Which part of the target does the binder have to cover? The target is a bacterial transcriptional regulator, possibly one domain of a longer protein. The surface in question is mostly helical, with oily side chains such as valine, leucine and phenylalanine lying among acidic and basic ones, and polar loops along its edge. The binder is a nanobody, a single antibody domain that makes contact mainly through three loops, CDR1, CDR2 and CDR3. Everything said here about structure and binding is computed from models, and none of it has been measured.

Target sequence: MQVFSSDVYFTVGTNALLASQKEYYSDLVALVDLGHSFVVIDEHQHRNLKPNTEPVNTLLSNNFIRINKNITLSDLTHFLVSNLHTQNVYSTQEPLTHDEIDILRLCVSYSLKQIAIIKGIDYKTVSYHKIRALNKLNIKGTVELFIALCEWDKHYFKLQSCIRES

Starting binder sequence: QVQLQESGGGLVQAGGSLRLSCAASGTISSDSIMGWYRQAPGKERELVAGISSSGLTLYADSVKGRFTISRDNAKNTVYLQMNSLKPEDTAVYYCAVLDRSGGRSLDGKYYWGQGTQVTVSS

Modelled complex:
């Protein structure tokens, strides 16, 4: 499993943990640091990453296992050891809906009023979808979302190209 | 250490334009996010705009369509073009750099400028 992160301390600590537990996580391919959280990508999800897909849409439309960095080392170790073939140990979140994905993609470029016009719905409905989507991602607001998108975008092309099939 | 120097603030009439600049000196990670925040008296500091080293941008809703952020990576300089200014844009504007490369915190390390006053008269 390969770690993609701008944070040297996170990378070193995570690699040390993975080295000590590598017998137990054989179907996990990548771990991508998004700032306050990280995502874990299995072999099936990685094979389904399409080279021409826009990076933001790829992050938001895939139901990657998302783990908040406030996780204890013990709980992270437990996830790596005990969930080789299960998907929901530390993810309780429903997938984003199509409307939620659309609104998060638009909200980096457009105001909520502009999104209301684009989608043909009222402002309160746009705001409701944005809040629900951020809660599903366990993201506190627009700045944290932006950081996650920046980190994903930075690693996305390396992620697509560097993973080996056996 | 990163030091930030803002320029371009001042007094302008409503509907006018200003261009803010912020040069960063010292060592900045190539992965740093640069941006602008603003604070009116008695209010919380709020994000205005951010830009990644690859050019990904984020704007506050209140400034979309009126403000444009840009970045010169070779000069470690970020710019904010402010058009169609309104009295509610009156605030101290702070340049910010978020550096996550040596992060000891989940949010990374923020560096702040001293701020530049923007006053929009009605």
């Amino acid at each position: 499993m390969q770690v993609f992160s701008s944070d040297v301390y996170f990378t070193v600590g995570t690699n040390a943990l993975l080295a000590s537990q590598k017998e137990y996580y054989s179907d996990l391919v990548a771990l991508v640091d998004l700032g306050h959280s990280f995502v874990v990508i299995d072999e099936h999800q990685h094979r389904n990453l399409k080279p021409n897909t826009e990076p933001v849409n790829t992050l938001l439309s895939n139901n990657f296992i998302r783990i908040n960095k406030n996780i204890t080392l013990s709980d992270l170790t437990h996830f790596l050891v005990s969930n080789l073939h299960t998907q929901n140990v530390y993810s309780t979140q429903e997938p984003l809906t199509h409307d939620e994905i659309d609104i998060l993609r638009l909200c980096v470029s457009y105001s909520l009023k502009q999104i209301a016009i684009i989608k043909g719905i009222d402002y309160k409905t746009v705001s409701y979808h944005k809040i629900r989507a951020l809660n599903k991602l366990n993201i506190k607001g627009t700045v944290e979302l932006f950081i996650a998108l920046c980190e994903w975008d930075k690693h996305y092309f390396k992620l697509q190209s560097c993973i080996r099939e056996s | 250490q990163v030091q930030l120097q803002e320029s371009g603030g001042g007094l302008v009439q409503a509907g006018g334009s200003l261009r803010l600049s912020c040069a960063a000196s010292g060592t900045i990670s190539s992965d740093s996010i640069m941006g602008w925040y603003r604070q009116a008296p008695g209010k919380e500091r709020e994000l205005v705009a951010g830009i990644s080293s690859s050019g990904l941008t984020l704007y506050a809703d209140s400034v979309k369509g009126r403000f444009t952020i840009s970045r010169d990576n070779a000069k470690n300089t970020v710019y904010l073009q402010m058009n169609s200014l309104k009295p509610e844009d009156t605030a101290v504007y702070y340049c910010a750099v978020l550096d996550r490369s040596g992060g000891r915190s989940l949010d990374g390390k923020y560096y702040w400028g001293q701020g530049t006053q923007v006053t929009v008269s009605s």

Residues are numbered sequentially along each chain. The model does not settle on how the starting binder sits, so its contacts cannot be described. It is the first working design.

## Mutant 1: positions 31, 58 and 100

What happens with serine in place of Asp31 (CDR1), glycine in place of Leu58 (CDR2) and proline in place of Arg100 (CDR3)?

Result: Predicted binding is reduced, and the working design stays as it was. The mutations remove two charges and one oily side chain, but neither version has a reliable modelled placement, so no contact explains the drop.

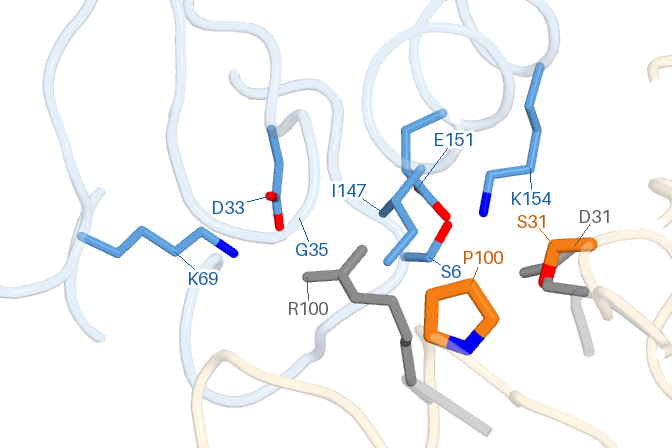
Proline in place of Arg100 and serine in place of Asp31, with the old side chains gray, the new ones orange and target residues including Asp33, Glu151 and Lys154 blue. Here and below, any dashes link polar atoms that lie close in one sampled model; some don't hold up in repeat predictions, and the text doesn't count them.

## Mutant 2: positions 98 and 106

Can CDR3 take arginine in place of Leu98 and asparagine in place of Leu106?

Result: The mutant scores below the working design in predicted binding and is set aside. Both mutations trade an oily side chain for a polar or charged one. The placement remains uncertain, so the cause stays open.

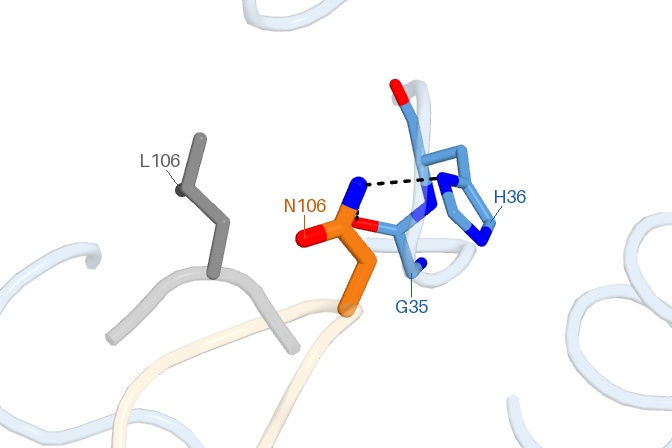
Asparagine in place of Leu106, with the old binder laid onto the new pose and the target's Gly35 and His36 drawn.

## Mutant 3: positions 98 and 107

What about a milder change in CDR3, valine in place of Leu98, together with leucine in place of Asp107?

Result: Predicted affinity is lower, and the working design is kept. Valine is still oily, while leucine removes a negative charge. Without a dependable pose, the loss cannot be assigned to either.

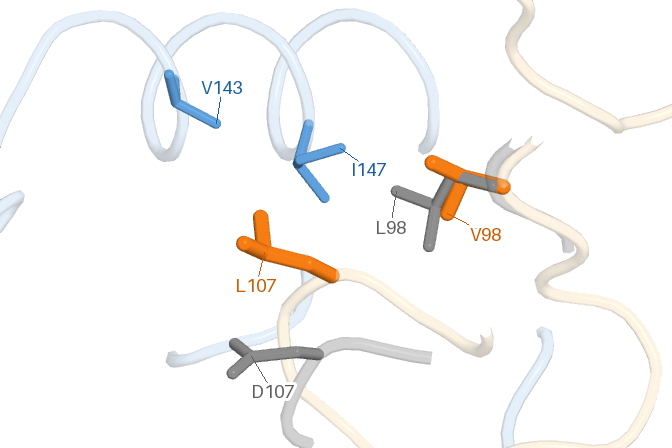
Leucine in place of Asp107 and valine in place of Leu98, with the old binder laid onto the new pose and the target's Val143 and Ile147 drawn.

## Mutant 4: position 54

What does arginine in place of Ser54, in CDR2, do?

Result: Predicted binding is greatly improved, and this mutant becomes the working design. Ser54 has no contact that can be assigned, whereas Arg54 packs against the target's Asp153 and Phe157 and forms a salt bridge with Asp153. The attraction between opposite charges probably contributes, and as the only mutation here, it earns the credit.

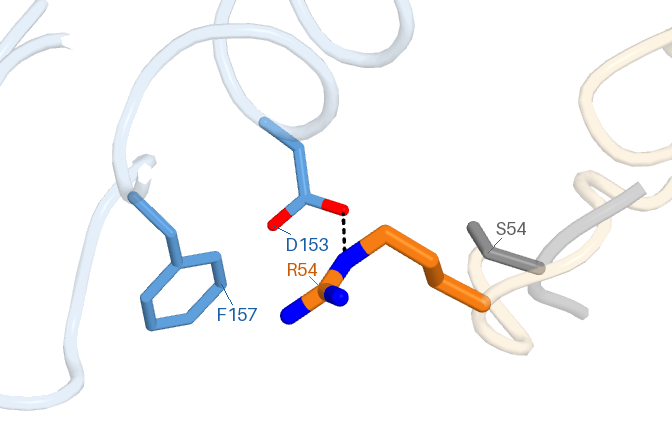
Arginine in place of Ser54, with the target's Asp153 and Phe157 drawn.

## Mutant 5: positions 58, 59 and 100

How does the working design respond to phenylalanine in place of Leu58 and leucine in place of Tyr59, both in CDR2, plus glutamine in place of Arg100 in CDR3?

Result: The combination is predicted to strengthen binding and is carried forward. Leu58 rests on the target's Val143 and Phe146; Phe58 keeps both and adds Thr142. Leu59 gains a backbone-to-backbone hydrogen bond with Val108 and packs on Ser109. Arg100 has salt bridges with Asp33 and Glu151 but sits near the like-charged Lys69; Gln100 keeps a hydrogen bond to Glu151. Thr57 also gains hydrogen bonds to Ser109, while Ser52, Asp61 and Lys64 each lose a contact. Relief of the repulsion near Lys69 may help, but the three mutations share the credit.

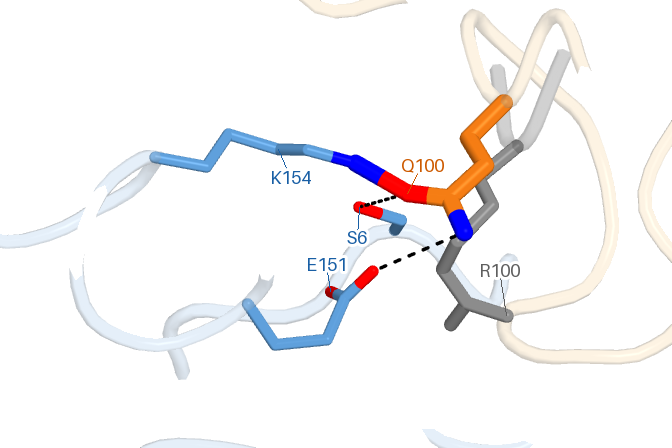
Glutamine in place of Arg100, with the old binder laid onto the new pose and the target's Ser6, Glu151 and Lys154 drawn.

## Mutant 6: positions 52, 56 and 57

Would CDR2 accept valine in place of Ser52, tryptophan in place of Leu56 and methionine in place of Thr57?

Result: Predicted affinity decreases sharply, and the working design stands. Before the change, Leu56 packs on the target's Leu149 and Cys150, Thr57 hydrogen-bonds to Ser109, and Ser52 lightly meets Phe146 and Cys150. Afterward, the model finds no reliable placement. Methionine cannot replace threonine's side-chain hydrogen bonding, which may matter, though the mutations are not separated.

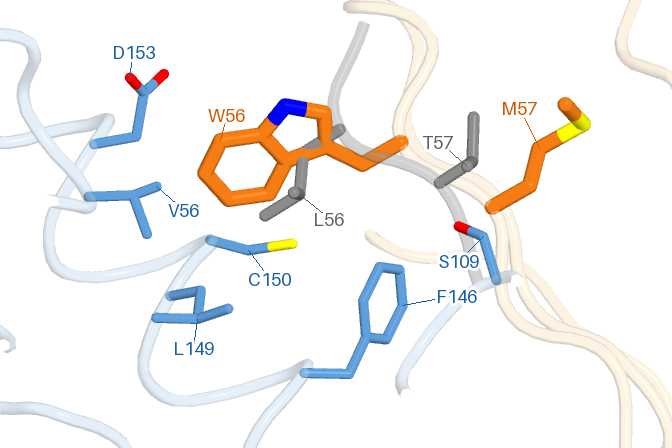
Tryptophan in place of Leu56 and methionine in place of Thr57, with target residues including Ser109, Leu149 and Cys150 drawn.

## Mutant 7: position 50

What if arginine stands in place of Gly50, at the start of CDR2?

Result: This single mutation is predicted to weaken binding severely, so it is not kept. Gly50 lies close to the target's Phe146 with only slight contact, and the mutant has no dependable pose. A likely reason is that a large, charged side chain does not fit where glycine leaves room.

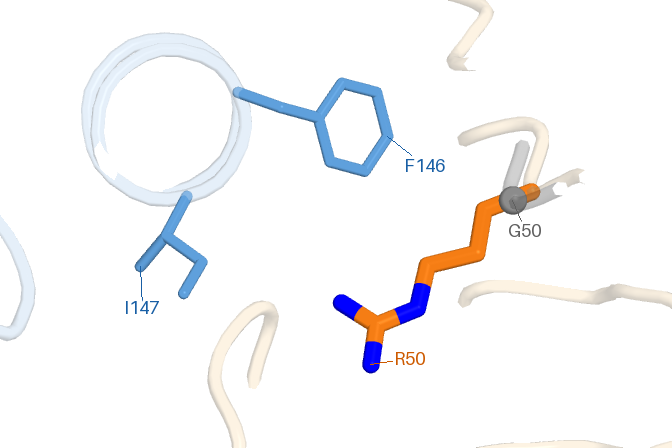
Arginine in place of Gly50, with the target's Phe146 and Ile147 drawn.

## Mutant 8: positions 33 and 58

Do leucine in place of Ile33 (CDR1) and isoleucine in place of Phe58 (CDR2), both oily-for-oily, change the outcome?

Result: Predicted binding is reduced, and the working design remains. Ile33 packs on the target's Phe146 and Cys150; Leu33 keeps Cys150 but exchanges Phe146 for Ile147. Ile58 holds Thr142 and Phe146 but loses Val143. Nearby, Thr57 loses its hydrogen bonds to Ser109 and Leu59 its backbone bond with Val108, while Lys64 gains one to the backbone of Tyr110. Shape seems to matter here as well as oiliness.

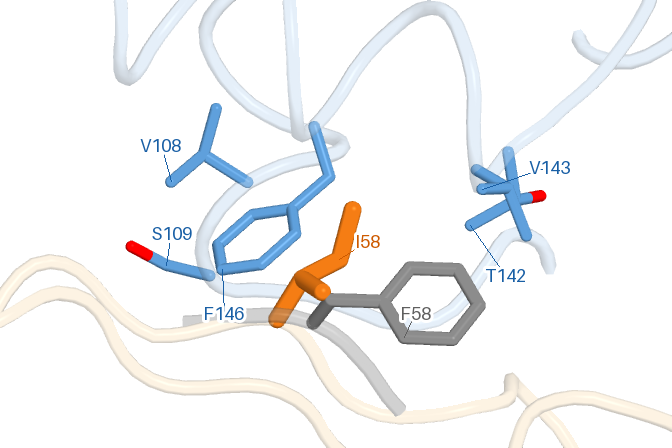
Isoleucine in place of Phe58, with target residues including Thr142, Val143 and Phe146 drawn.

## Mutant 9: position 56

How much does valine in place of Leu56 alter CDR2's grip?

Result: Predicted affinity is far lower, and the mutation is dropped. Leu56 packs on the target's Leu149 and Cys150, but with valine the placement is no longer reliable. The smaller side chain probably fills this oily spot less well.

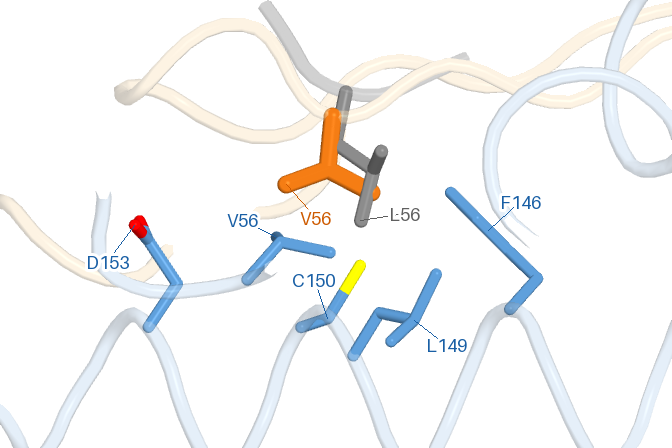
Valine in place of Leu56, with target residues including Val56, Leu149 and Cys150 drawn.

## Mutant 10: positions 56, 58 and 100

What follows from tyrosine in place of Leu56, glycine in place of Phe58 and proline in place of Gln100?

Result: The mutant scores far below the working design in predicted binding and goes no further. At stake are Leu56's packing on Leu149 and Cys150, Phe58's on Thr142, Val143 and Phe146, and Gln100's hydrogen bond to Glu151. None can be assigned confidently afterward. Glycine has no side chain to cover the oily patch, a plausible part of the loss, but the three changes cannot be told apart.

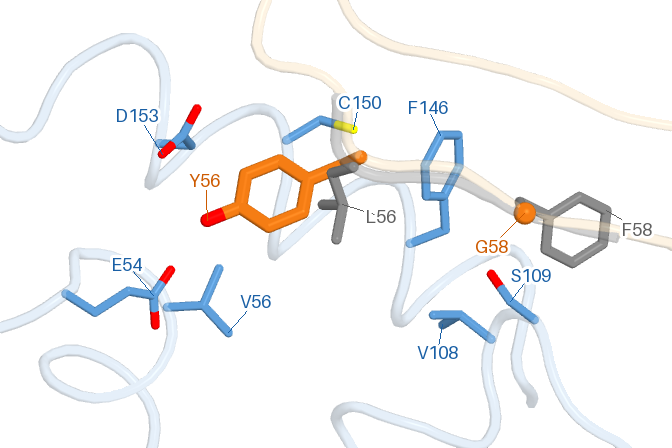
Tyrosine in place of Leu56 and glycine in place of Phe58, with the mutant laid onto the earlier design's pose and target residues including Val56, Phe146 and Cys150 drawn.

## Mutant 11: position 104

Does leucine in place of Arg104, in CDR3, make a difference?

Result: Predicted binding is essentially unchanged, and the working design is retained. Arg104 only grazes the target's Asp7, and Leu104 only grazes Phe146. Gln100 loses its hydrogen bond to Glu151 as well. Position 104 probably matters little because neither side chain has a firm hold.

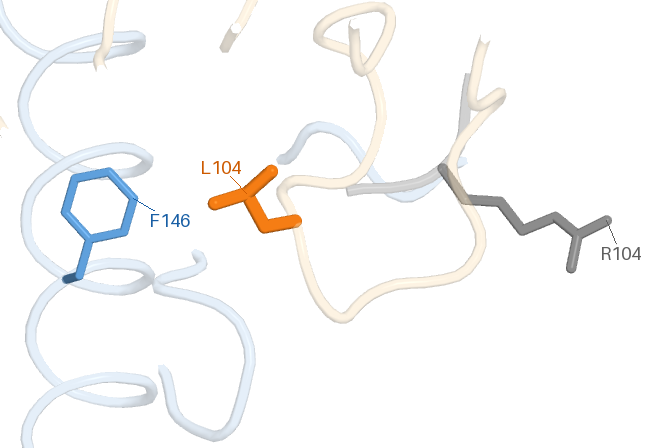
Leucine in place of Arg104, with the old binder laid onto the new pose and the target's Phe146 drawn.

## Mutant 12: positions 53 and 103

What do glycine in place of Ser53 (CDR2) and glutamate in place of Gly103 (CDR3) do together?

Result: Predicted affinity increases, and both mutations enter the working design. Yet position 53 has no lasting contact before or after, and position 103 goes from a slight touch on the target's Asp7 to none. The contacts do not explain the gain, nor show which mutation brings it.

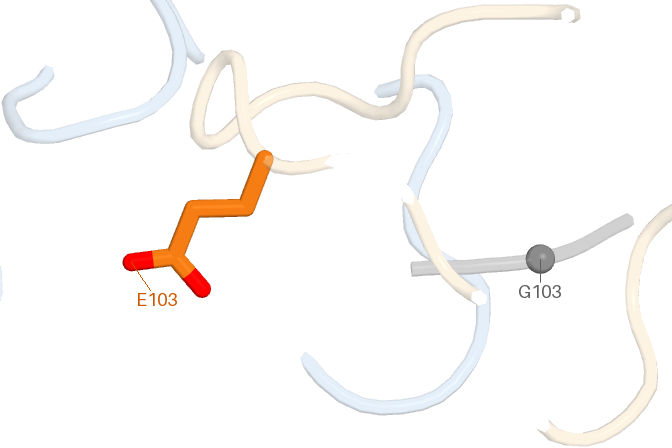
Glutamate in place of Gly103, with the old binder laid onto the new pose and no target residue close enough to be drawn.

## Mutant 13: position 99

Is tyrosine in place of Asp99 tolerated in CDR3?

Result: No; predicted binding drops steeply, and the working design holds. Asp99 makes only light contact with the target's Ile147, while Tyr99 packs on Glu151 and the binder's Leu106 newly packs on His36. Lys64 also moves away from the like-charged Lys130. These changes look favorable, so the listed contacts do not account for the loss.

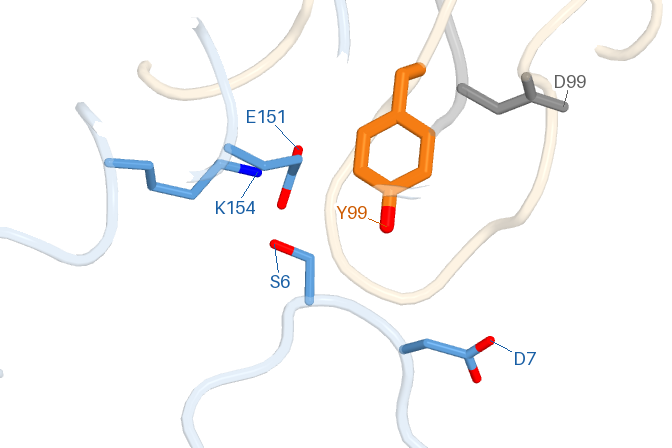
Tyrosine in place of Asp99, with the target's Ser6, Asp7, Glu151 and Lys154 drawn.

## Mutant 14: positions 52 and 58

Where does CDR2 end up with alanine in place of Ser52 and lysine in place of Phe58?

Result: The pair is predicted to weaken binding greatly and is rejected. The whole binder adopts a different pose. Ser52's packing on Cys150 gives way to Ala52 on Phe146; Phe58's contacts with Thr142, Val143 and Phe146 become Lys58's with Val108 and Phe146. A charged side chain is probably a poor match for this oily patch, though alanine may share the blame.

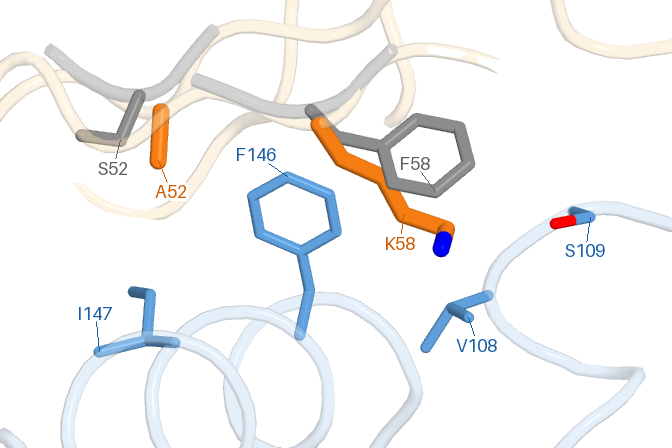
Lysine in place of Phe58 and alanine in place of Ser52, with the old binder laid onto the new pose and the target's Val108, Ser109, Phe146 and Ile147 drawn.

## Mutant 15: positions 31 and 52

Can serine in place of Asp31 be combined with phenylalanine in place of Ser52?

Result: Predicted affinity is much lower, and the working design is unaltered. Asp31 packs on the target's Lys154 and Ser52 on Cys150; the mutant has no trustworthy placement. Serine gives up the negative charge facing Lys154, a possible cause, but the bulky phenylalanine arrives at the same time.

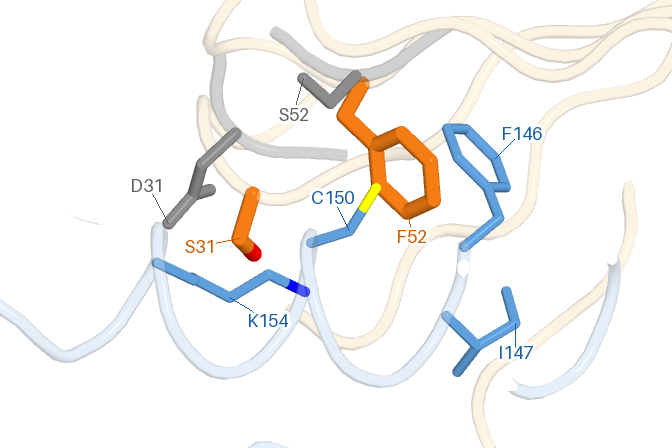
Phenylalanine in place of Ser52 and serine in place of Asp31, with the mutant laid onto the earlier design's pose and the target's Phe146, Ile147, Cys150 and Lys154 drawn.

## Mutant 16: positions 33 and 59

Does arginine in place of Ile33 (CDR1), with glutamine in place of Leu59 (CDR2), find useful partners?

Result: It finds one, yet predicted binding is far weaker, and the working design is unchanged. Arg33 still packs on Phe146 and Cys150, adds Ile147 and forms a salt bridge with Glu151. Gln59 keeps the backbone bond with Val108 but loses the packing on Ser109. Placing a charge among oily neighbors may cost more than the salt bridge returns, though the second mutation clouds the comparison.

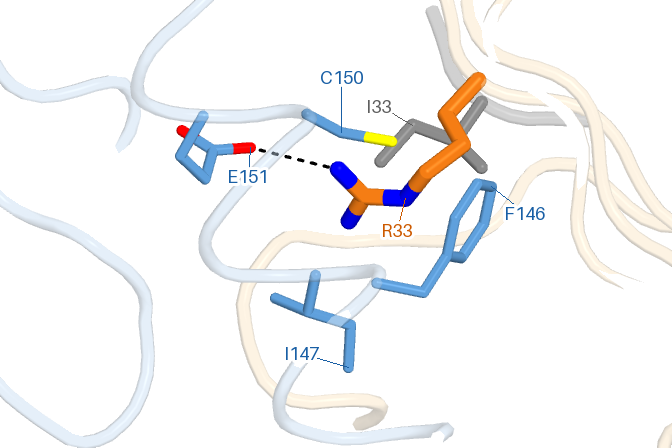
Arginine in place of Ile33, with the target's Phe146, Ile147, Cys150 and Glu151 drawn.

## The best design

Which version leads? It is the working design set by mutant 12, predicted to bind far better than the starting binder and modelled with a confident interface.

Best binder sequence: QVQLQESGGGLVQAGGSLRLSCAASGTISSDSIMGWYRQAPGKERELVAGISGRGLTFLADSVKGRFTISRDNAKNTVYLQMNSLKPEDTAVYYCAVLDQSGERSLDGKYYWGQGTQVTVSS

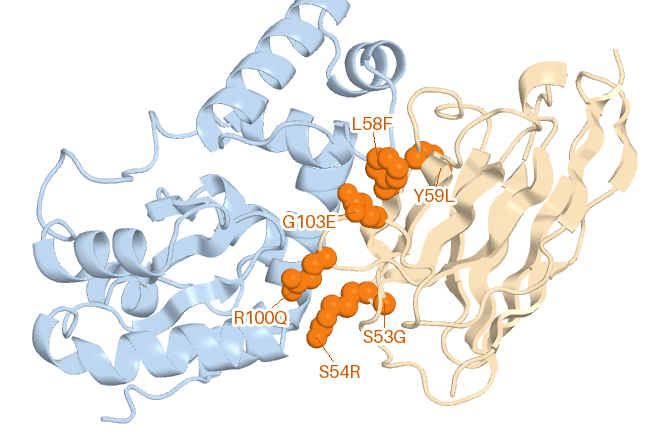
The whole complex, with the target pale blue, the binder pale orange and the side chains that differ from the start shown as orange spheres.

## What this target wants from a binder

Which positions carry the interface? The predictions favor a CDR2-centered one. The clearest lesson is at position 54, where a long, positive side chain reaches the target's Asp153 and Phe157. Position 56 favors leucine, which packs on Val56, Leu149, Cys150 and Asp153; valine alone fails there, and tryptophan and tyrosine fail in combinations.

Oily side chains suit positions 33 and 58, with isoleucine and phenylalanine the best found, and Leu47 adds packing on Val143. Small Ser52 sits against Cys150, and every replacement tried there loses, though always with a partner. Thr57 is worth keeping for its hydrogen bonds to Ser109, as is Leu59 for its backbone bond with Val108. Around the edge, Asp31 suits Lys154, Lys64 bonds to the backbone of Cys107, and Ser101's backbone bonds to His36. Neutral, polar Gln100 bonds to Asp33, Lys69 and Glu151.

What should be avoided? The predictions speak against arginine at position 50 and tyrosine at position 99, each tested alone. They also discourage charge at positions 33 and 58, with less certainty because other mutations came along. Position 104 appears tolerant, and the benefit from positions 53 and 103 remains unexplained.